# Edits to a minibinder against a stress-response A/B barrel protein

The target was the stress-response A/B barrel domain-containing protein.

Target sequence: MARIVHVVLFQFKSETPESERKELSQKMLRLKTSCIHPTLHRPYITSSVGGLDNSIEGSQDGFTHAFVVEFESQQDRDYYVRHDPAHKAFVSEAMPRLARAHIVDFVPGEL

Starting binder sequence: QSLYERFADDFRELAERFEDSSDFAAFYEVFDENGEVDYAPVVRWHDKVDVSGFSEEQQKFYDALSELFEKFSF

Co-folded model of the target and the binder:
């Protein structure tokens, strides 16, 4: 099975307070424990890391936070994107606080 | 436009496409008195509903909503 890496960039709205940005970022990371496989009944996100941009190049284009989420398979990534209720609840909470979100997914080593 | 504003525009367009469906009246409740979208009730409905008895119209709406949520997923 090919692992999937799911990269997410958030640009929080300028008016979103830093405390809310931190809270939502923590909730994004906690999806690793709250997203449960529908038939295996266990967490299926194998890795999730993220944080506040601290790049020095000045090329972040207004993005404030980045997250890197890993799945064991395409099927697990597809469930997360399309069906997972904990994920959908998080998206509905976070979206009003975001100006943009960008997503890039890849299989490690596929160039 | 913000991510939420784009979602709200797409959701409004979806709601208008199905506005004559008897199954759809509840979705007018997602817009508050100021026209702002609170789609949490729609997400909860979408997560919990039993689709096994859906009519063709209900299935079309459900699938379109699934596509909308997927488009704005992160």
């Amino acid at each position: 099975m090919a692992r999937i890496v799911h990269v997410v960039l958030f640009q929080f709205k300028s008016e979103t307070p830093e405390s809310e940005r931190k809270e939502l970022s923590q909730k994004m990371l906690r999806l690793k424990t709250s997203c449960i496989h529908p038939t295996l009944h266990r967490p299926y996100i194998t890795s999730s890391v993220g944080g506040l941009d601290n790049s020095i190049e000045g090329s972040q284009d207004g993005f404030t936070h980045a997250f890197v989420v890993e799945f064991e398979s395409q099927q697990d990534r597809d469930y997360y994107v399309r069906h997972d209720p904990a994920h959908k609840a998080f998206v509905s909470e976070a979206m009003p606080r975001l100006a943009r979100a960008h997503i890039v997914d890849f299989v490690p080593g596929e160039l | 436009q913000s991510l939420y504003e784009r979602f709200a525009d797409d959701f409004r367009e979806l709601a208008e496409r199905f506005e004559d469906s008897s199954d759809f009246a509840a979705f007018y409740e997602v817009f508050d008195e100021n026209g702002e979208v609170d789609y949490a009730p729609v997400v909860r409905w979408h997560d919990k509903v039993d689709v096994s008895g859906f009519s063709e119209e209900q299935q079309k709406f459900y699938d379109a909503l699934s596509e909308l949520f997927e488009k704005f997923s992160f």

All structures and outcomes below were predicted rather than measured, and real binding may differ.

## L3I/F74L

In the starting design, which served as the first baseline, binder L3 in helix 1 touched target M95 and L98. The binder's C-terminal F74 occupied a hydrophobic pocket lined by target F10, F90, V91, A94, M95, L98, A101 and I103. Under L3I/F74L, predicted binding was far worse. No reliable complex emerged, and the two edits' effects could not be separated.

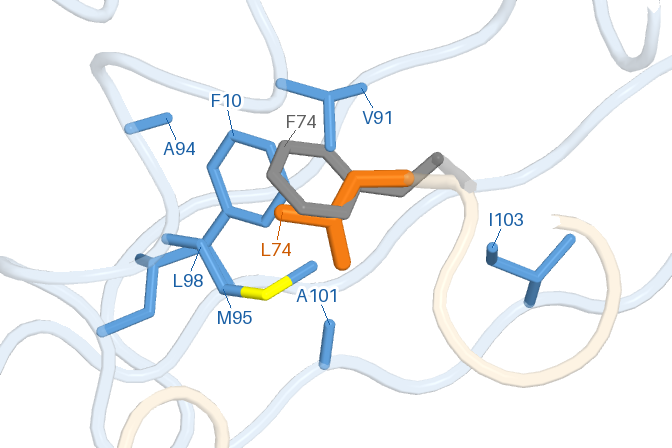
F74L (old side chain gray, new orange) among target residues (blue) including F10, V91 and I103. Each close-up shows one of several predicted models, with close polar atoms joined by dashes; the discussion ignores those that don't recur across predictions.

## L3W

Besides touching target M95 and L98, binder L3 shared a backbone hydrogen bond with target A99. For the L3W variant, the modelled interface bound worse. W3 kept that bond and reached target A101 and I103, while binder F74 lost target A101 and binder F72 lost target M95. The indole probably crowded the neighbouring pocket.

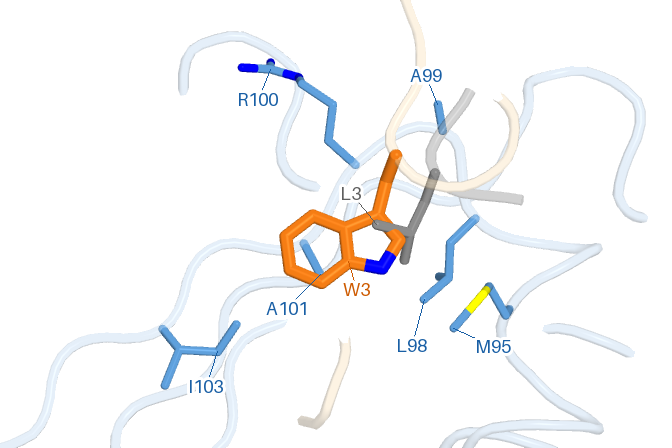
L3W beside target M95, A99, A101 and I103.

## S2W

Binder S2, in the N-terminal loop, only grazed target K13, L98 and A99. According to the prediction, S2W made the binder far worse at holding the target. The binder could not be placed with confidence, perhaps because tryptophan was too bulky for this edge.

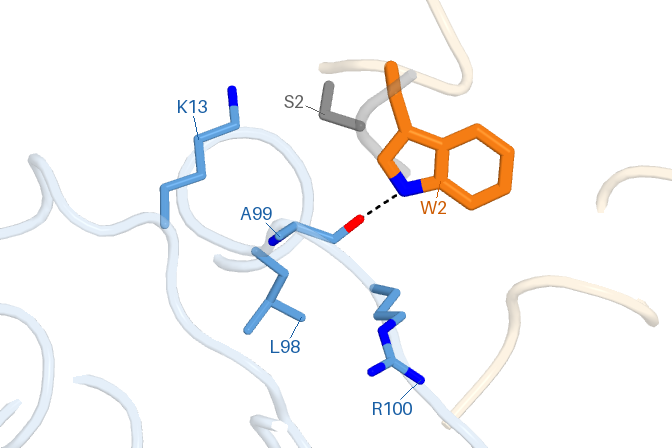
S2W near target K13, L98 and A99.

## S2I

The same lightly engaged serine became isoleucine. Predicted affinity stayed about level with S2I, and the baseline was kept. I2 rested against target K13 and A99, and the backbone of binder F74 gained a hydrogen bond to target H6, without evident benefit.

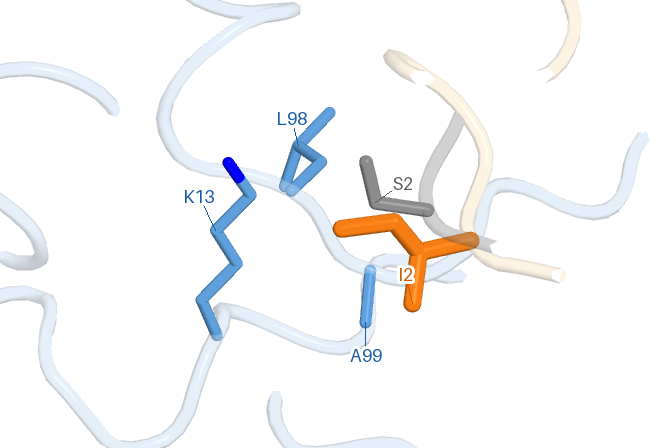
S2I near target K13, L98 and A99.

## V43D

Binder V43, in helix 3, lay against target K88. Under V43D, computed binding was far worse. No dependable pose remained. Although aspartate can pair with lysine, this site may have needed nonpolar contact with the lysine's hydrocarbon stem.

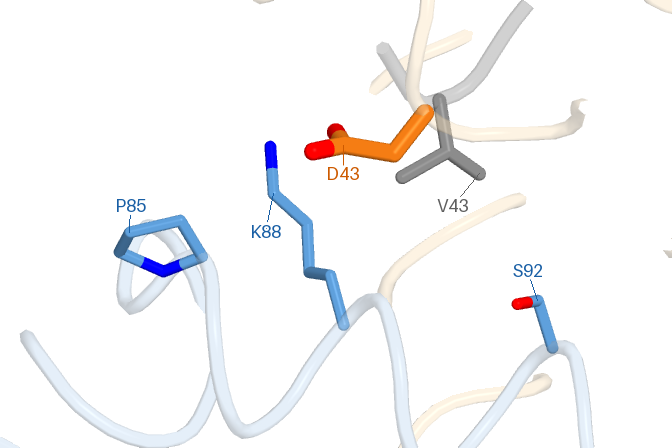
V43D laid onto the baseline pose, with target P85, K88 and S92.

## D47R

Binder D47, a turn further along helix 3, touched target P85 and formed a salt bridge with target K88. For the D47R variant, the interface was predicted to bind far worse. The docking became uncertain, plausibly because charge reversal turned attraction to that lysine into repulsion.

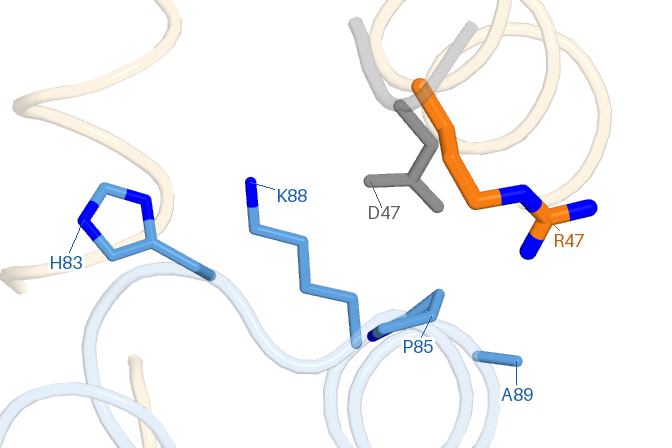
D47R beside target H83, P85 and K88.

## F72H

Binder F72, in helix 4, contacted target M95. According to the prediction, F72H left the binder worse at holding the target. Its position was no longer well defined; the smaller, more polar ring probably suited the methionine less well.

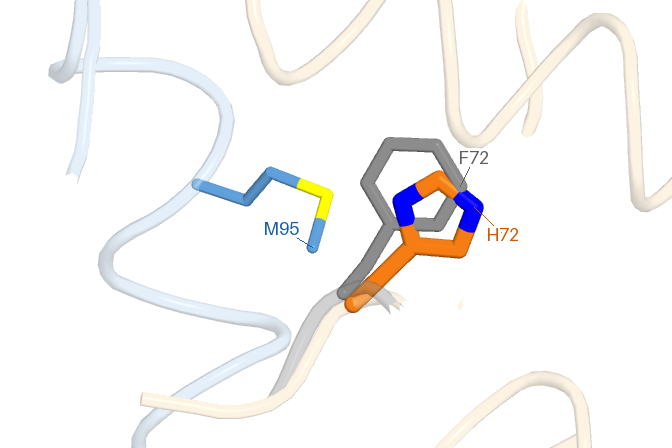
F72H beside target M95.

## E70D

Binder E70, in helix 4, leaned on target R82 and formed a salt bridge with it. Predicted affinity rose with E70D, which became the baseline. D70 kept the salt bridge. Binder S2 gained target K13 and P96, the backbone bond of binder L3 moved from target A99 to L98, and binder Y39 lost target S92 and M95. The shorter side chain may have let the binder settle differently, although no single contact explained the gain.

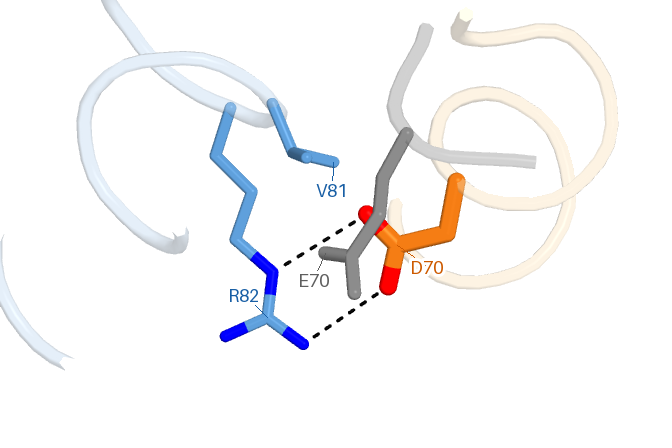
E70D beside target V81 and R82.

## F74L

In the new baseline, binder F74 filled its pocket and hydrogen-bonded through its backbone to target Y80. Under F74L alone, binding was expected to be far worse. No trustworthy pose was found, suggesting that hydrophobicity was insufficient without the size and flat shape of the ring.

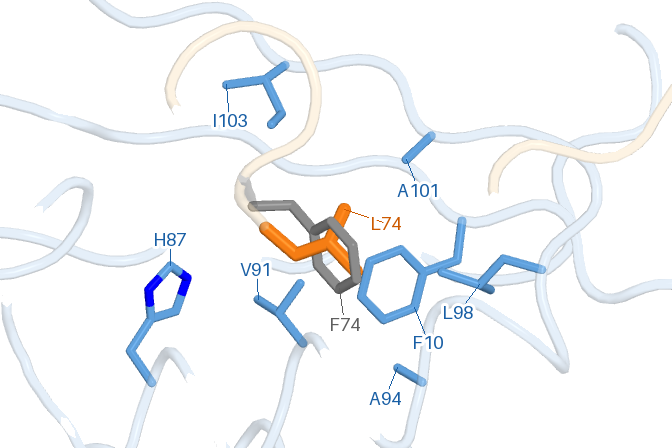
F74L among target F10, H87, V91 and I103.

## D70K/F74N

Binder D70 paired with target R82, and binder F74 sat in the pocket. For the D70K/F74N variant, the computed interface bound far worse. The complex lacked a reliable arrangement. Lysine facing arginine and a polar amide in a nonpolar pocket could each have contributed.

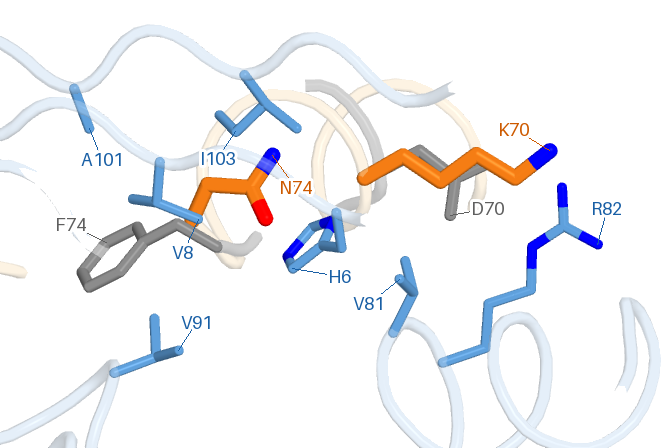
D70K/F74N laid onto the baseline pose, with target V8, R82, V91 and I103.

## D70W

This edit replaced the binder aspartate that bridged to target R82. According to the prediction, D70W made the binder worse at holding the target. W70 covered target V81 and R82 and hydrogen-bonded to the latter's backbone, while the distant contact changes seen with E70D reversed. The new packing apparently did not repay what was lost with the aspartate.

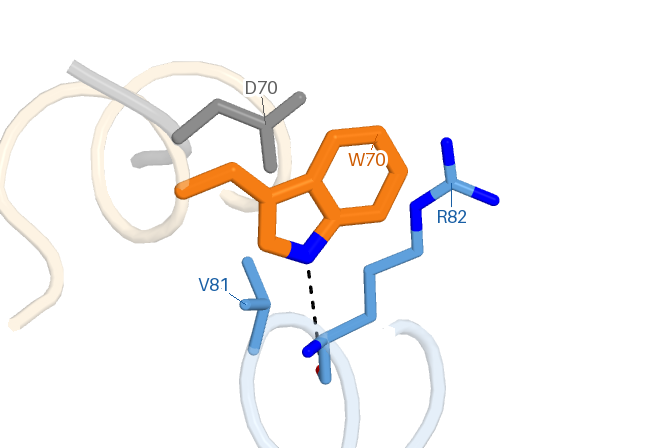
D70W beside target V81 and R82.

## Y4F/D47T

Binder Y4, in helix 1, touched target M95 and P96 and shared a backbone hydrogen bond with the methionine; binder D47 engaged target H83 and K88. Predicted affinity fell with Y4F/D47T. F4 kept the packing but not the backbone bond, and T47 made only a hydrogen bond to target K88. Losing the salt bridge was a plausible cause, but neither edit was tested alone.

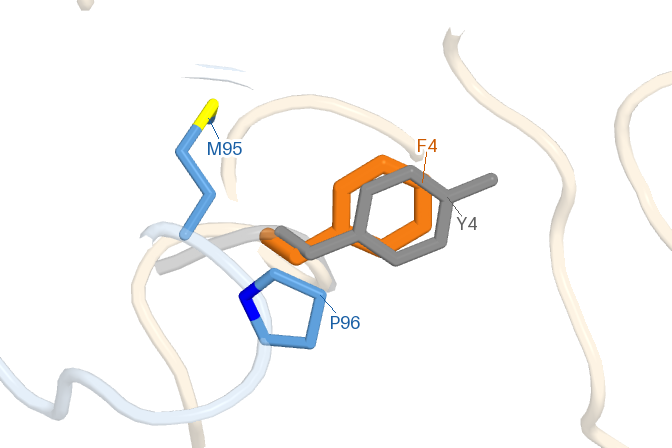
Y4F beside target M95 and P96.

## Y4V/S73T

Binder Y4 lay on target M95 and P96, and binder S73, in the C-terminal loop, hydrogen-bonded to the backbone of target V81. Under Y4V/S73T, modelled binding was essentially unaffected, and the baseline stood. The pose shifted, bringing V4 onto target L98, A99 and R100, while T73 kept its bond and added packing on target V81. Binder L3 lost target M95, and binder E36 approached the like-charged target E15, so gains and losses may have cancelled.

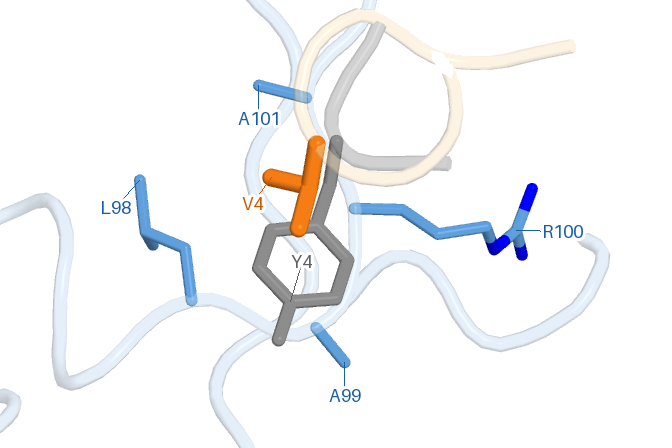
Y4V with the old binder laid onto the new pose, near target L98, A99 and R100.

## F74I

The binder's pocket-filling F74 became isoleucine. For the F74I variant, the interface was expected to bind far worse. As with leucine, no convincing pose resulted, consistent with a branched aliphatic chain underfilling the pocket.

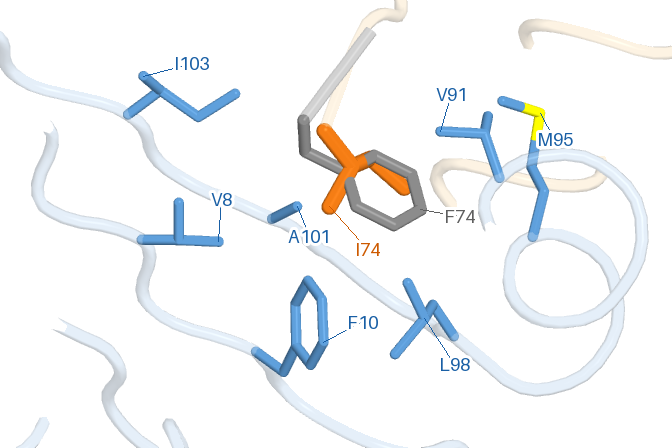
F74I among target V8, F10, V91 and I103.

## Y4E/D70H

Binder Y4 contacted target M95 and P96, and binder D70 bridged to target R82. According to the prediction, Y4E/D70H made the binder better at holding the target, and both edits entered the baseline. E4 retained the tyrosine's packing partners, while H70 lay against target V81 and R82 without a salt bridge. Binder L3 regained its backbone bond to target A99 and binder Y39 gained target V91 and S92, though binder S2 and F7 lost contacts. Neither edit could be credited alone, but an acid at position 70 appeared dispensable.

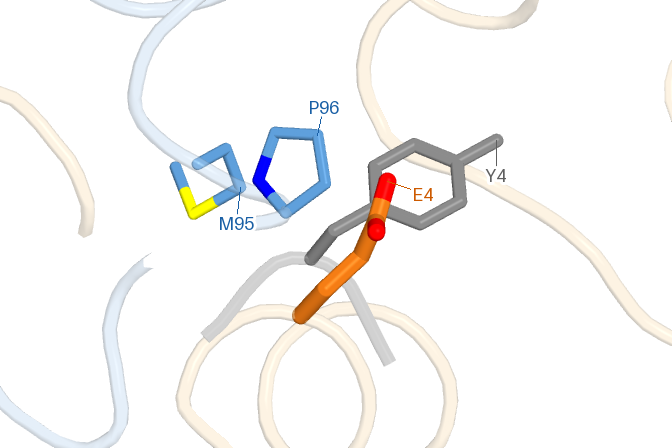
Y4E beside target M95 and P96.

## E57D

Binder E57, in helix 4, had no persistent contact with the target. Predicted affinity was roughly flat with E57D, which was not carried forward. D57 also stayed clear of the target, which probably explained the neutral result.

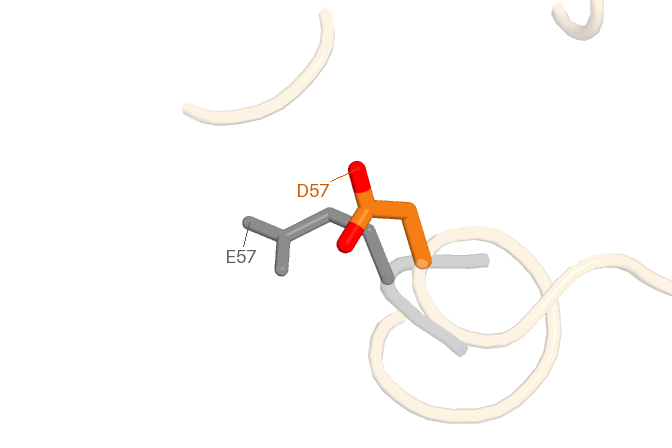
E57D, with no target residue near enough to draw.

## L3F

Binder L3 touched target M95 and L98 and paired with the backbone of target L98 and A99. Under L3F, predicted binding was worse. F3 additionally reached target R100 and A101, but binder F74 lost target A101 and binder R6 lost its hydrogen bond to target A99. As with tryptophan, a ring here seemed to compete with binder F74.

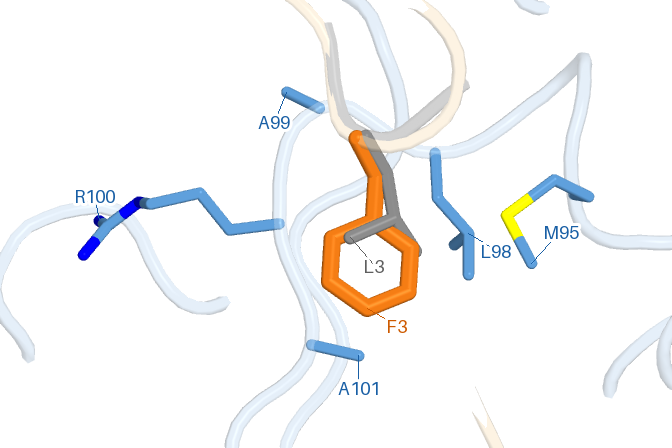
L3F beside target M95, L98, R100 and A101.

## F74L alongside E4 and H70

Binder F74 still occupied the pocket, although it no longer touched target M95. For the F74L variant of this baseline, the modelled interface bound far worse. The pose was again unresolved, suggesting that gains elsewhere could not substitute for the ring.

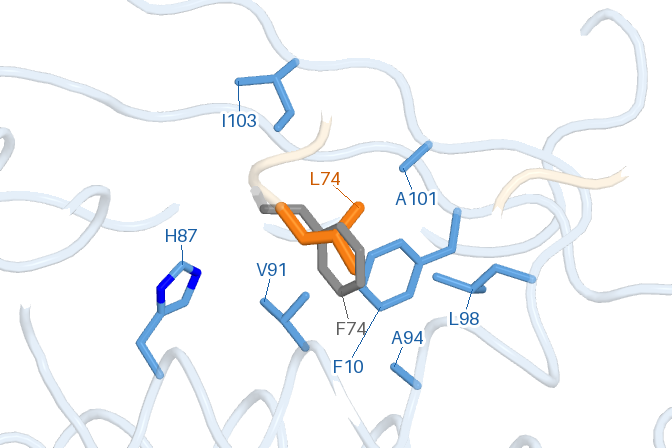
F74L among target F10, V91, A94 and I103.

## Y39F/F74Y

Binder Y39, in helix 3, rested on target V91, S92 and M95, and binder F74 held the pocket. According to the prediction, Y39F/F74Y made the binder far worse at holding the target. Both rings kept their packing partners, and Y74 added hydrogen bonds to target H6 and the backbone of target V91 and M95. The contacts did not explain the loss. Burying a hydroxyl may have been costly, but neither edit was isolated.

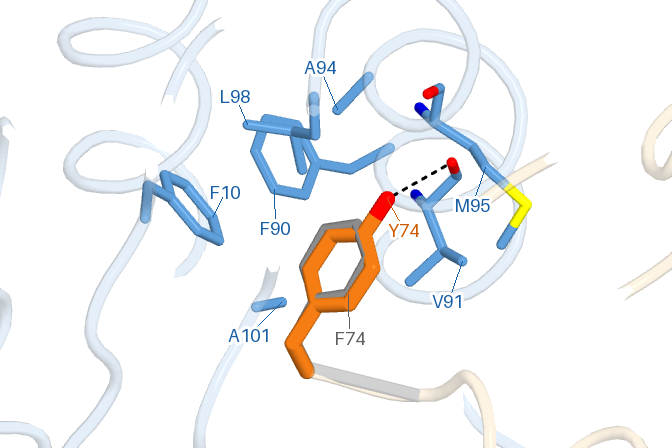
F74Y among target F10, F90, V91 and M95.

## Y4E/E70H relative to the start

The best design carried Y4E/E70H, with position 70 reached by way of aspartate. It was predicted to bind far better than the starting design, through a confidently modelled interface.

Final binder sequence: QSLEERFADDFRELAERFEDSSDFAAFYEVFDENGEVDYAPVVRWHDKVDVSGFSEEQQKFYDALSELFHKFSF

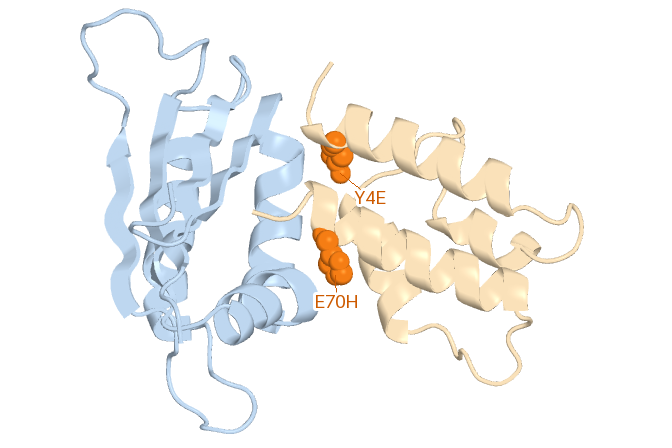
The final complex, with the target pale blue, the binder pale orange and side chains differing from the start as orange spheres.

Above all, the predictions favored phenylalanine at binder position 74, in the target pocket around F10, V91, A101 and I103. They also favored leucine at binder position 3, with its backbone paired to target L98 and A99, and phenylalanine over histidine at position 72. Target K88 was best served by nonpolar V43 and acidic D47 on the binder, with binder Y39 lying along the same target helix. Binder H70 against target V81 and R82, together with binder E4 against target M95 and P96, was the best combination tried at those sites.

The predictions disfavored aliphatic replacements at binder position 74, aromatic rings at 3, tryptophan at 2 or 70, aspartate at 43 and charge reversal at 47. Added contacts did not in themselves improve predicted binding, particularly when they encroached on the pocket holding binder F74.